# Mutating a nanobody against the formate dehydrogenase F4B subunit

Target, the formate dehydrogenase F4B subunit from Rhizobiaceae: MTDDAPEAKRFLALVATAQEGDPALSSIQAAIMVAADLGIASDSRSFARILGVEHALAIRELNALAERGDVITIVKRDARTLRTFYKRLGIGS

Starting nanobody, numbered sequentially rather than by an antibody scheme: QVQLQESGGGLVQAGGSLRLSCAASGSTFNPNSMGWYRQAPGKEREQVAGIHPLGSIYYADSVKGRFTISRDNDTVYLQMNSLKPEDTAVYYCAARGLSLRGLRPSPDYWGQGTQVTVSS

The structures here are computed, so every effect on binding is a prediction rather than a measurement.

## Design 1

P31R with L98A ranked far below the starting nanobody, and no reliable complex emerged. Pro31 in CDR1 had rested against target Ala8, Lys9 and Leu12, and Leu98 in CDR3 against target Ala8, Leu12 and Leu51. Arginine beside a lysine could be repelled, and alanine would leave this hydrophobic patch poorly covered.

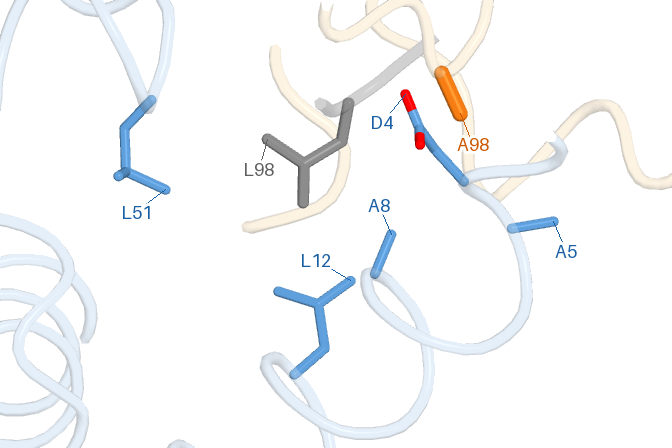
L98A, overlaid on the earlier pose near target Ala8, Leu12 and Leu51, with the old side chain gray, the new one orange and target residues blue. Throughout, dashed lines are the polar contacts of just the one model drawn; only those that persist from model to model count as bonds in the text.

## Design 2

N32Y, Y58F, S99L and R104E together outperformed the start in silico, becoming the running best. In CDR3, Ser99 had hydrogen-bonded to target Asp4, whereas Leu99 lay against target Phe11 and Leu51. The binder's Leu98 also reached that phenylalanine as Leu100 left it, and Arg96 gained hydrogen bonds to the backbone of target Arg49 and Ile50.

Phe58 in CDR2 kept the contact with target Glu54, while binder positions 32 and 104 made no lasting contact before or after. Burying Leu99 is a plausible source of the gain, though it was not isolated.

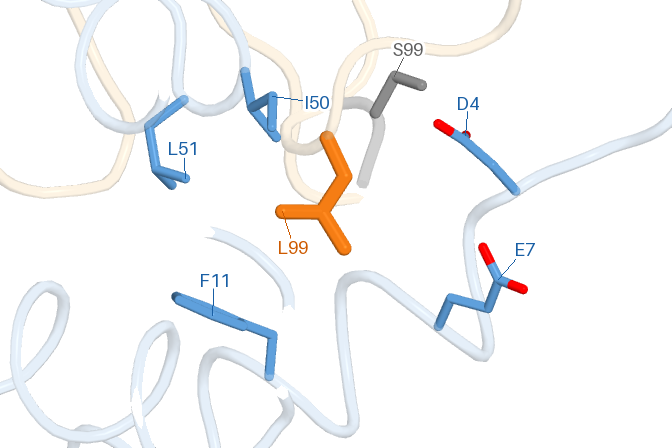
S99L beside target Asp4, Phe11 and Leu51.

## Design 3

Predicted affinity decreased with R101N and G102D. Arg101 had lain against target Asp4 and hydrogen-bonded to the target's Thr2 backbone; the shorter, neutral asparagine only grazed the aspartate. Asp102 brushed target Arg49, where glycine had made no stable contact. Removing positive charge and adding negative charge probably suited the target's acidic N-terminus poorly.

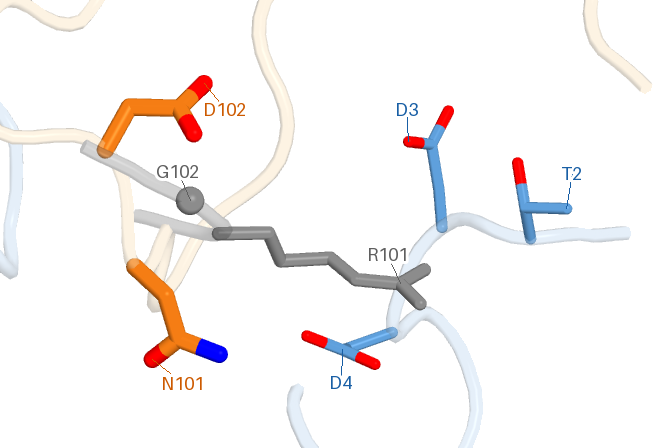
R101N and G102D with target Thr2, Asp3 and Asp4.

## Design 4

The combination of L54V, F58E, R96A and L99F underperformed badly in silico, leaving the binding mode unresolved. Valine shortened CDR2's Leu54, which had met target Leu12, Ser27 and Ile28, and Glu58 put an acid beside target Glu54. Alanine could not supply Arg96's hydrogen bonds, and phenylalanine may have crowded Leu99's site. Any of these could have contributed.

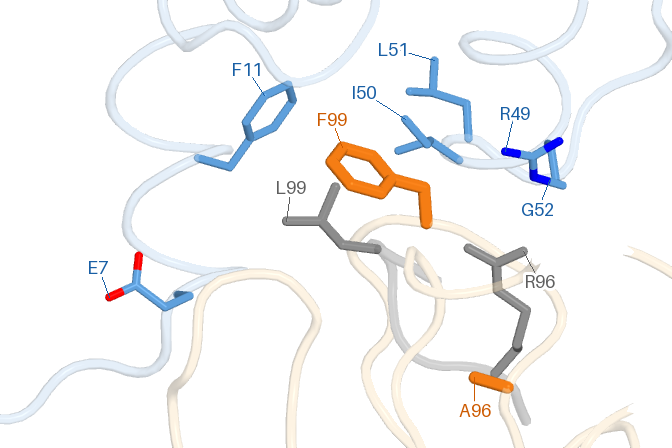
L99F and R96A near target Phe11, Arg49, Ile50 and Leu51.

## Design 5

L99M, L100E, R101H and G102W, all in CDR3, ranked far lower, with no dependable placement on the target. Leu100 had lain against target Arg49 and Ile50, between the binder's buried Leu99 and charged Arg101. Shifting this stretch toward negative charge and replacing its flexible glycine with tryptophan may have disrupted the loop.

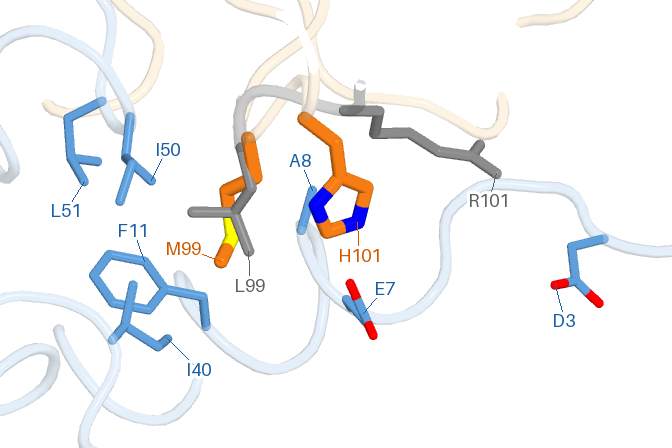
L99M and R101H near target Glu7, Phe11 and Leu51.

## Design 6

H52S with L103R was expected to hurt binding greatly, and the complex could not be modeled with confidence. His52 in CDR2 had hydrogen-bonded to the backbone of target Leu51 and leaned on target Val53; serine is probably too short for both. Leu103 in CDR3 had bonded through its backbone to target Arg49, so arginine there risked repulsion.

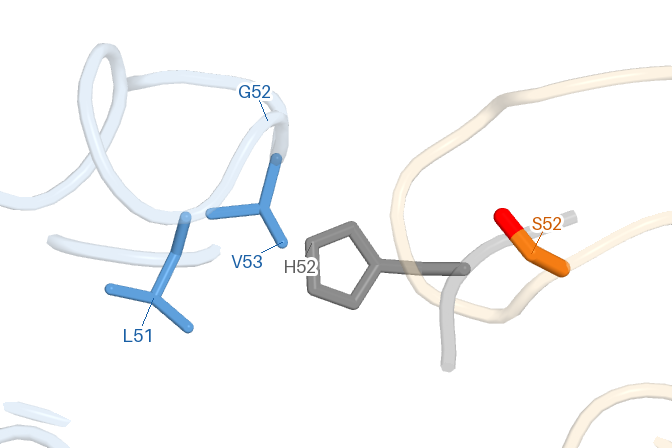
H52S beside target Leu51, Gly52 and Val53.

## Design 7

P53G with L103R also ranked far lower and gave no trustworthy pose. Pro53 had only skimmed target Leu12, but glycine could loosen CDR2 between its contacting residues His52 and Leu54. L103R appeared in both this design and the previous one, which made it a suspect without clearing either partner.

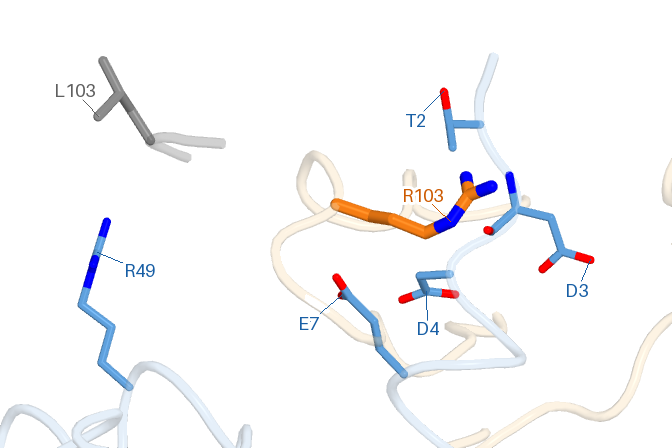
L103R, overlaid on the earlier pose, with target Asp4, Glu7 and Arg49.

## Design 8

With S56A and F58Y, predicted affinity increased, and this became the running best. Ser56 in CDR2 had lightly touched target Val53 and Leu57, and alanine kept only the latter contact. The restored Tyr58 lay against target Glu54, as phenylalanine had. A less polar residue near leucine and a hydroxyl near glutamate are chemically reasonable, but the contacts did not explain the gain.

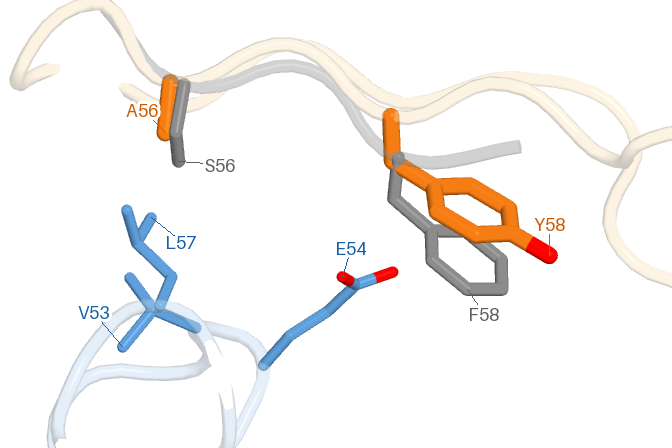
S56A and F58Y with target Val53, Glu54 and Leu57.

## Design 9

R96N and R101H underperformed the running best by a wide margin in silico, and no convincing complex formed. Arg96 had reached the backbone of target Arg49 and Ile50, while Arg101 now had salt bridges to target Asp4 and Glu7. Asparagine and histidine can donate hydrogen bonds, but they probably lacked the necessary reach and charge.

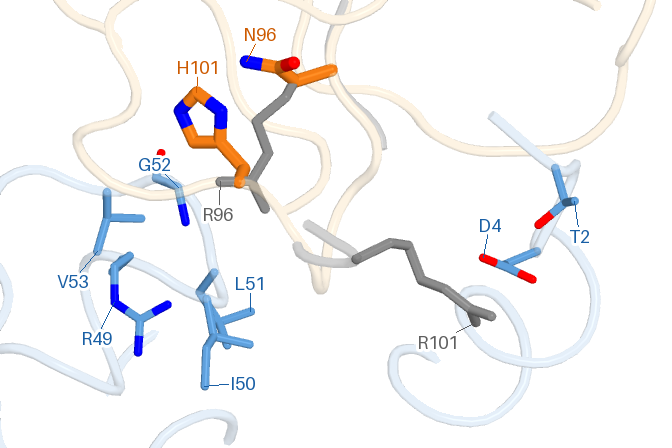
R101H and R96N, overlaid on the earlier pose, near target Asp4, Arg49 and Ile50.

## Design 10

Predicted affinity fell steeply with L99Y and R101Y, and the nanobody's position became uncertain. Leu99 had fitted among target Glu7, Phe11 and Leu51, where a rigid ring may be too bulky. Tyrosine at binder position 101 could not replace arginine's salt bridges.

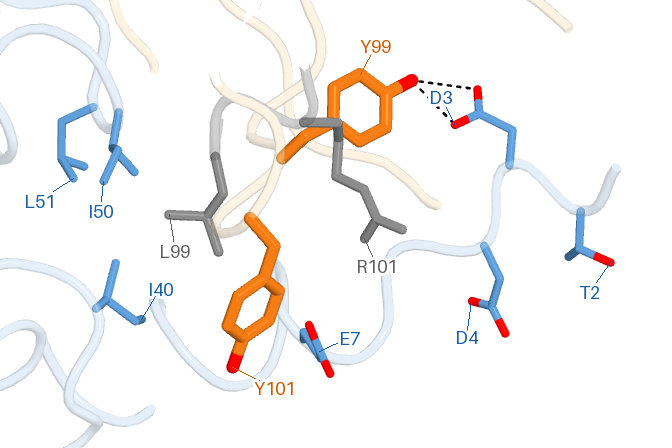
L99Y and R101Y near target Asp4, Glu7 and Leu51.

## Design 11

G102A with Y109L ranked far lower. In CDR3, neither Gly102 nor Ala102 held a contact, and Leu109 lost tyrosine's faint touch on target Met1. The binder's Leu98 also came away from target Phe11. An altered loop shape is possible, but these modest changes did not account for so large a drop.

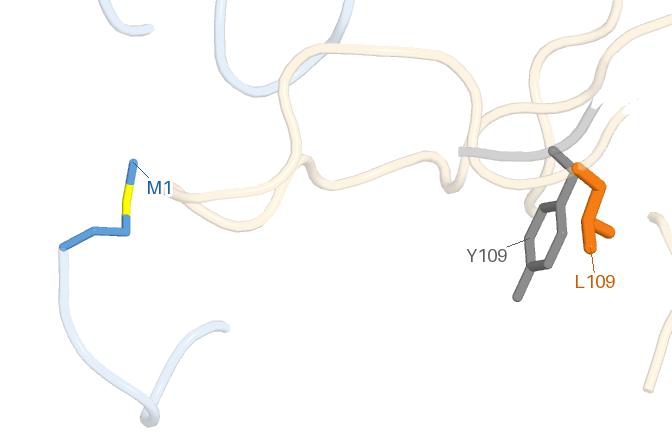
Y109L with target Met1.

## Design 12

Y58N and D108Y were expected to hurt binding. Asn58 scarcely reached target Glu54, which the tyrosine ring had covered, and Tyr108 in CDR3 gave up aspartate's contact with target Met1. The binder also lost Arg96's hydrogen bonds and the contact between Leu98 and target Phe11, suggesting that the effect spread beyond the mutated sites.

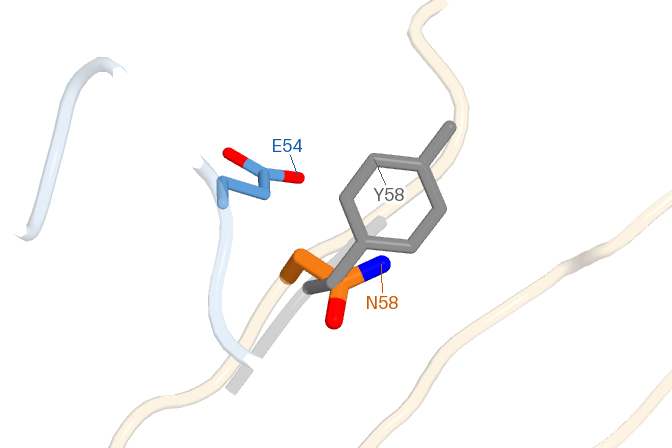
Y58N beside target Glu54.

## Design 13

L100Q and G102R ranked far higher and were carried forward as the running best. Gln100 gave up leucine's packing against target Arg49 and Ile50 but kept the backbone-to-backbone hydrogen bond with Ile50. Arg102 bonded through its backbone to target Arg49, a contact glycine had lacked.

The binder's Arg101 left target Asp4, kept its salt bridge to target Glu7 and gained its own backbone bond to target Arg49. Both it and Leu99 now met target Ile50. CDR3 seems to have settled more closely along this target segment, though neither mutation could be credited alone.

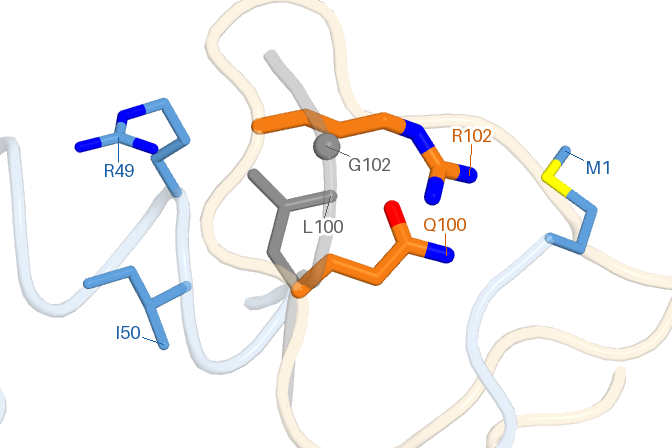
L100Q and G102R with target Met1, Arg49 and Ile50.

## Design 14

R96Y with R101P sharply decreased predicted affinity, leaving no credible pose. Arg96 had been bonding to the backbone of target Arg49 and Ile50 and resting against target Gly52, an arrangement tyrosine is unlikely to reproduce. Proline removed both Arg101's charge and its backbone NH, and would constrain the loop.

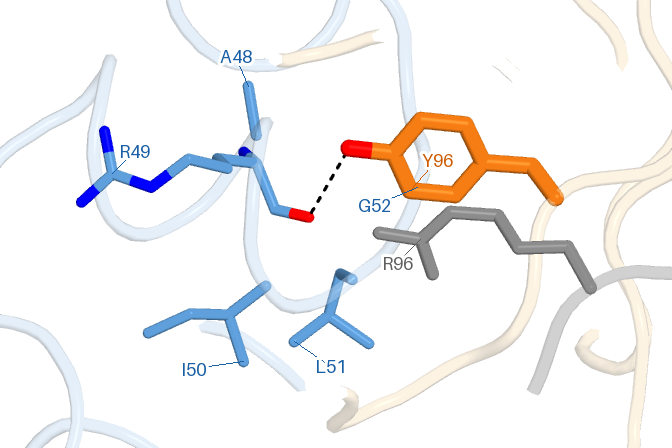
R96Y near target Arg49, Ile50 and Gly52.

## Design 15

P31V and L99R underperformed heavily in silico. Val31 kept proline's contacts and added target Ala5. Arg99 formed a salt bridge with target Glu7 and reached target Ile40, but abandoned target Phe11 and Leu51. The binder's Leu98 also lost that phenylalanine, and Arg96 and Arg101 each shed hydrogen bonding to the target. New salt bridges, including one from Arg101 to target Asp4, apparently could not offset these losses.

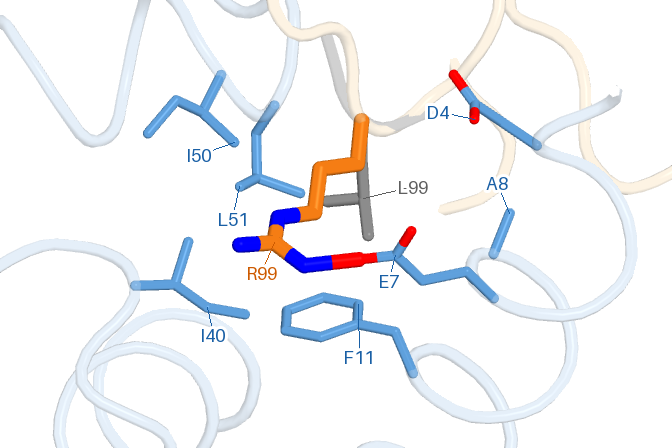
L99R among target Glu7, Phe11, Ile40 and Leu51.

## Design 16

Pairing R96Y with R102L ranked far lower, without a well-defined complex. Arg102's contact with target Arg49 had used its backbone, which leucine could in principle preserve. Losing Arg96's side-chain hydrogen bonds therefore seemed the likelier cause, although R96Y was never tried alone.

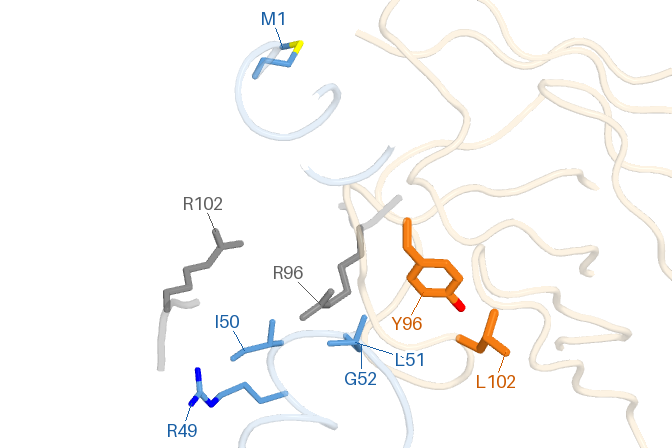
R96Y and R102L near target Arg49, Ile50 and Gly52.

## Design 17

N30S with L99D was expected to hurt severely, and the binding mode was again indeterminate. Asn30 in CDR1 had made only glancing contact with target Lys9. Leu99 had been enclosed by target Glu7, Phe11, Ile50 and Leu51, where aspartate would probably pay for both burying a charge and approaching another acid.

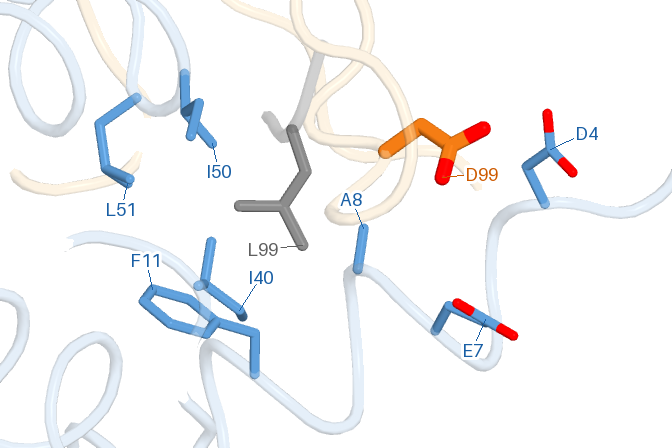
L99D among target Glu7, Phe11, Ile50 and Leu51.

## Design 18

P53F, A56Y, Q100D and P105Q together ranked far lower and could not be placed reliably. Large rings replaced small CDR2 residues that had just brushed target Leu12 and Leu57, possibly crowding them. In CDR3, aspartate added charge where Gln100 had bonded to the target's Ile50 backbone, and glutamine replaced the rigid Pro105 that had rested against target Arg49.

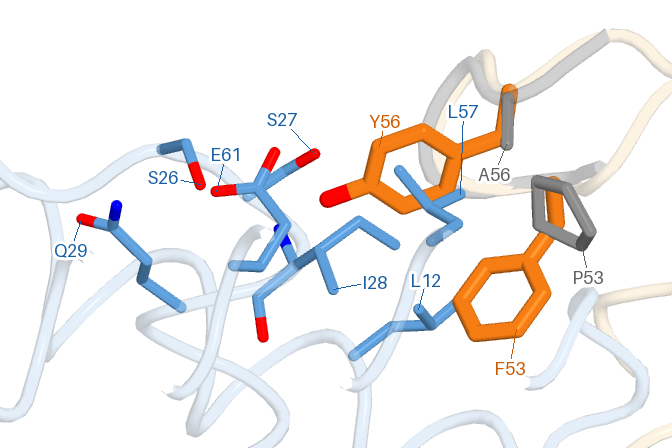
P53F and A56Y, overlaid on the earlier pose, near target Leu12, Ile28 and Leu57.

## What the predictions favor

Design 13 was the best overall, ranking far above the start with a confidently modeled interface. It carried N32Y, S56A, S99L, L100Q, G102R and R104E.

Final sequence: QVQLQESGGGLVQAGGSLRLSCAASGSTFNPYSMGWYRQAPGKEREQVAGIHPLGAIYYADSVKGRFTISRDNDTVYLQMNSLKPEDTAVYYCAARGLLQRRLEPSPDYWGQGTQVTVSS

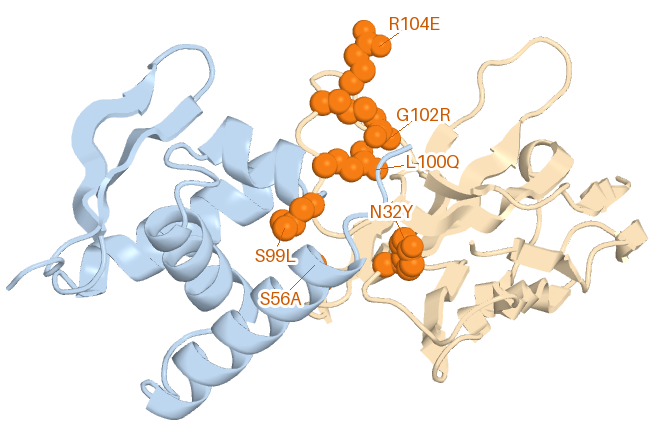
The final complex, with the target pale blue, the binder pale orange and side chains that differ from the start as orange spheres.

The predictions favored covering the target's hydrophobic surface of Ala8, Phe11, Leu12, Ile50 and Leu51, chiefly with leucines at binder positions 98 and 99. The binder's Pro31 and Leu54 extended that cover around target Leu12.

The target's stretch from Arg49 to Leu51 offered hydrogen bonds, met by the binder's Arg96 and His52 side chains and by the backbone of Gln100, Arg101 and Arg102. Arg101 also paired with target Glu7, and an aromatic ring at binder position 58, preferably tyrosine, suited target Glu54.

Mutations always came in groups, so lessons about single positions remain inferences. With that caution, the predictions argue against charged or aromatic residues at binder position 99, acids at 100 or 102, and arginine at 103. They also argue against shrinking the binder's His52, Leu54 or Leu98, or giving up Arg96 or Arg101.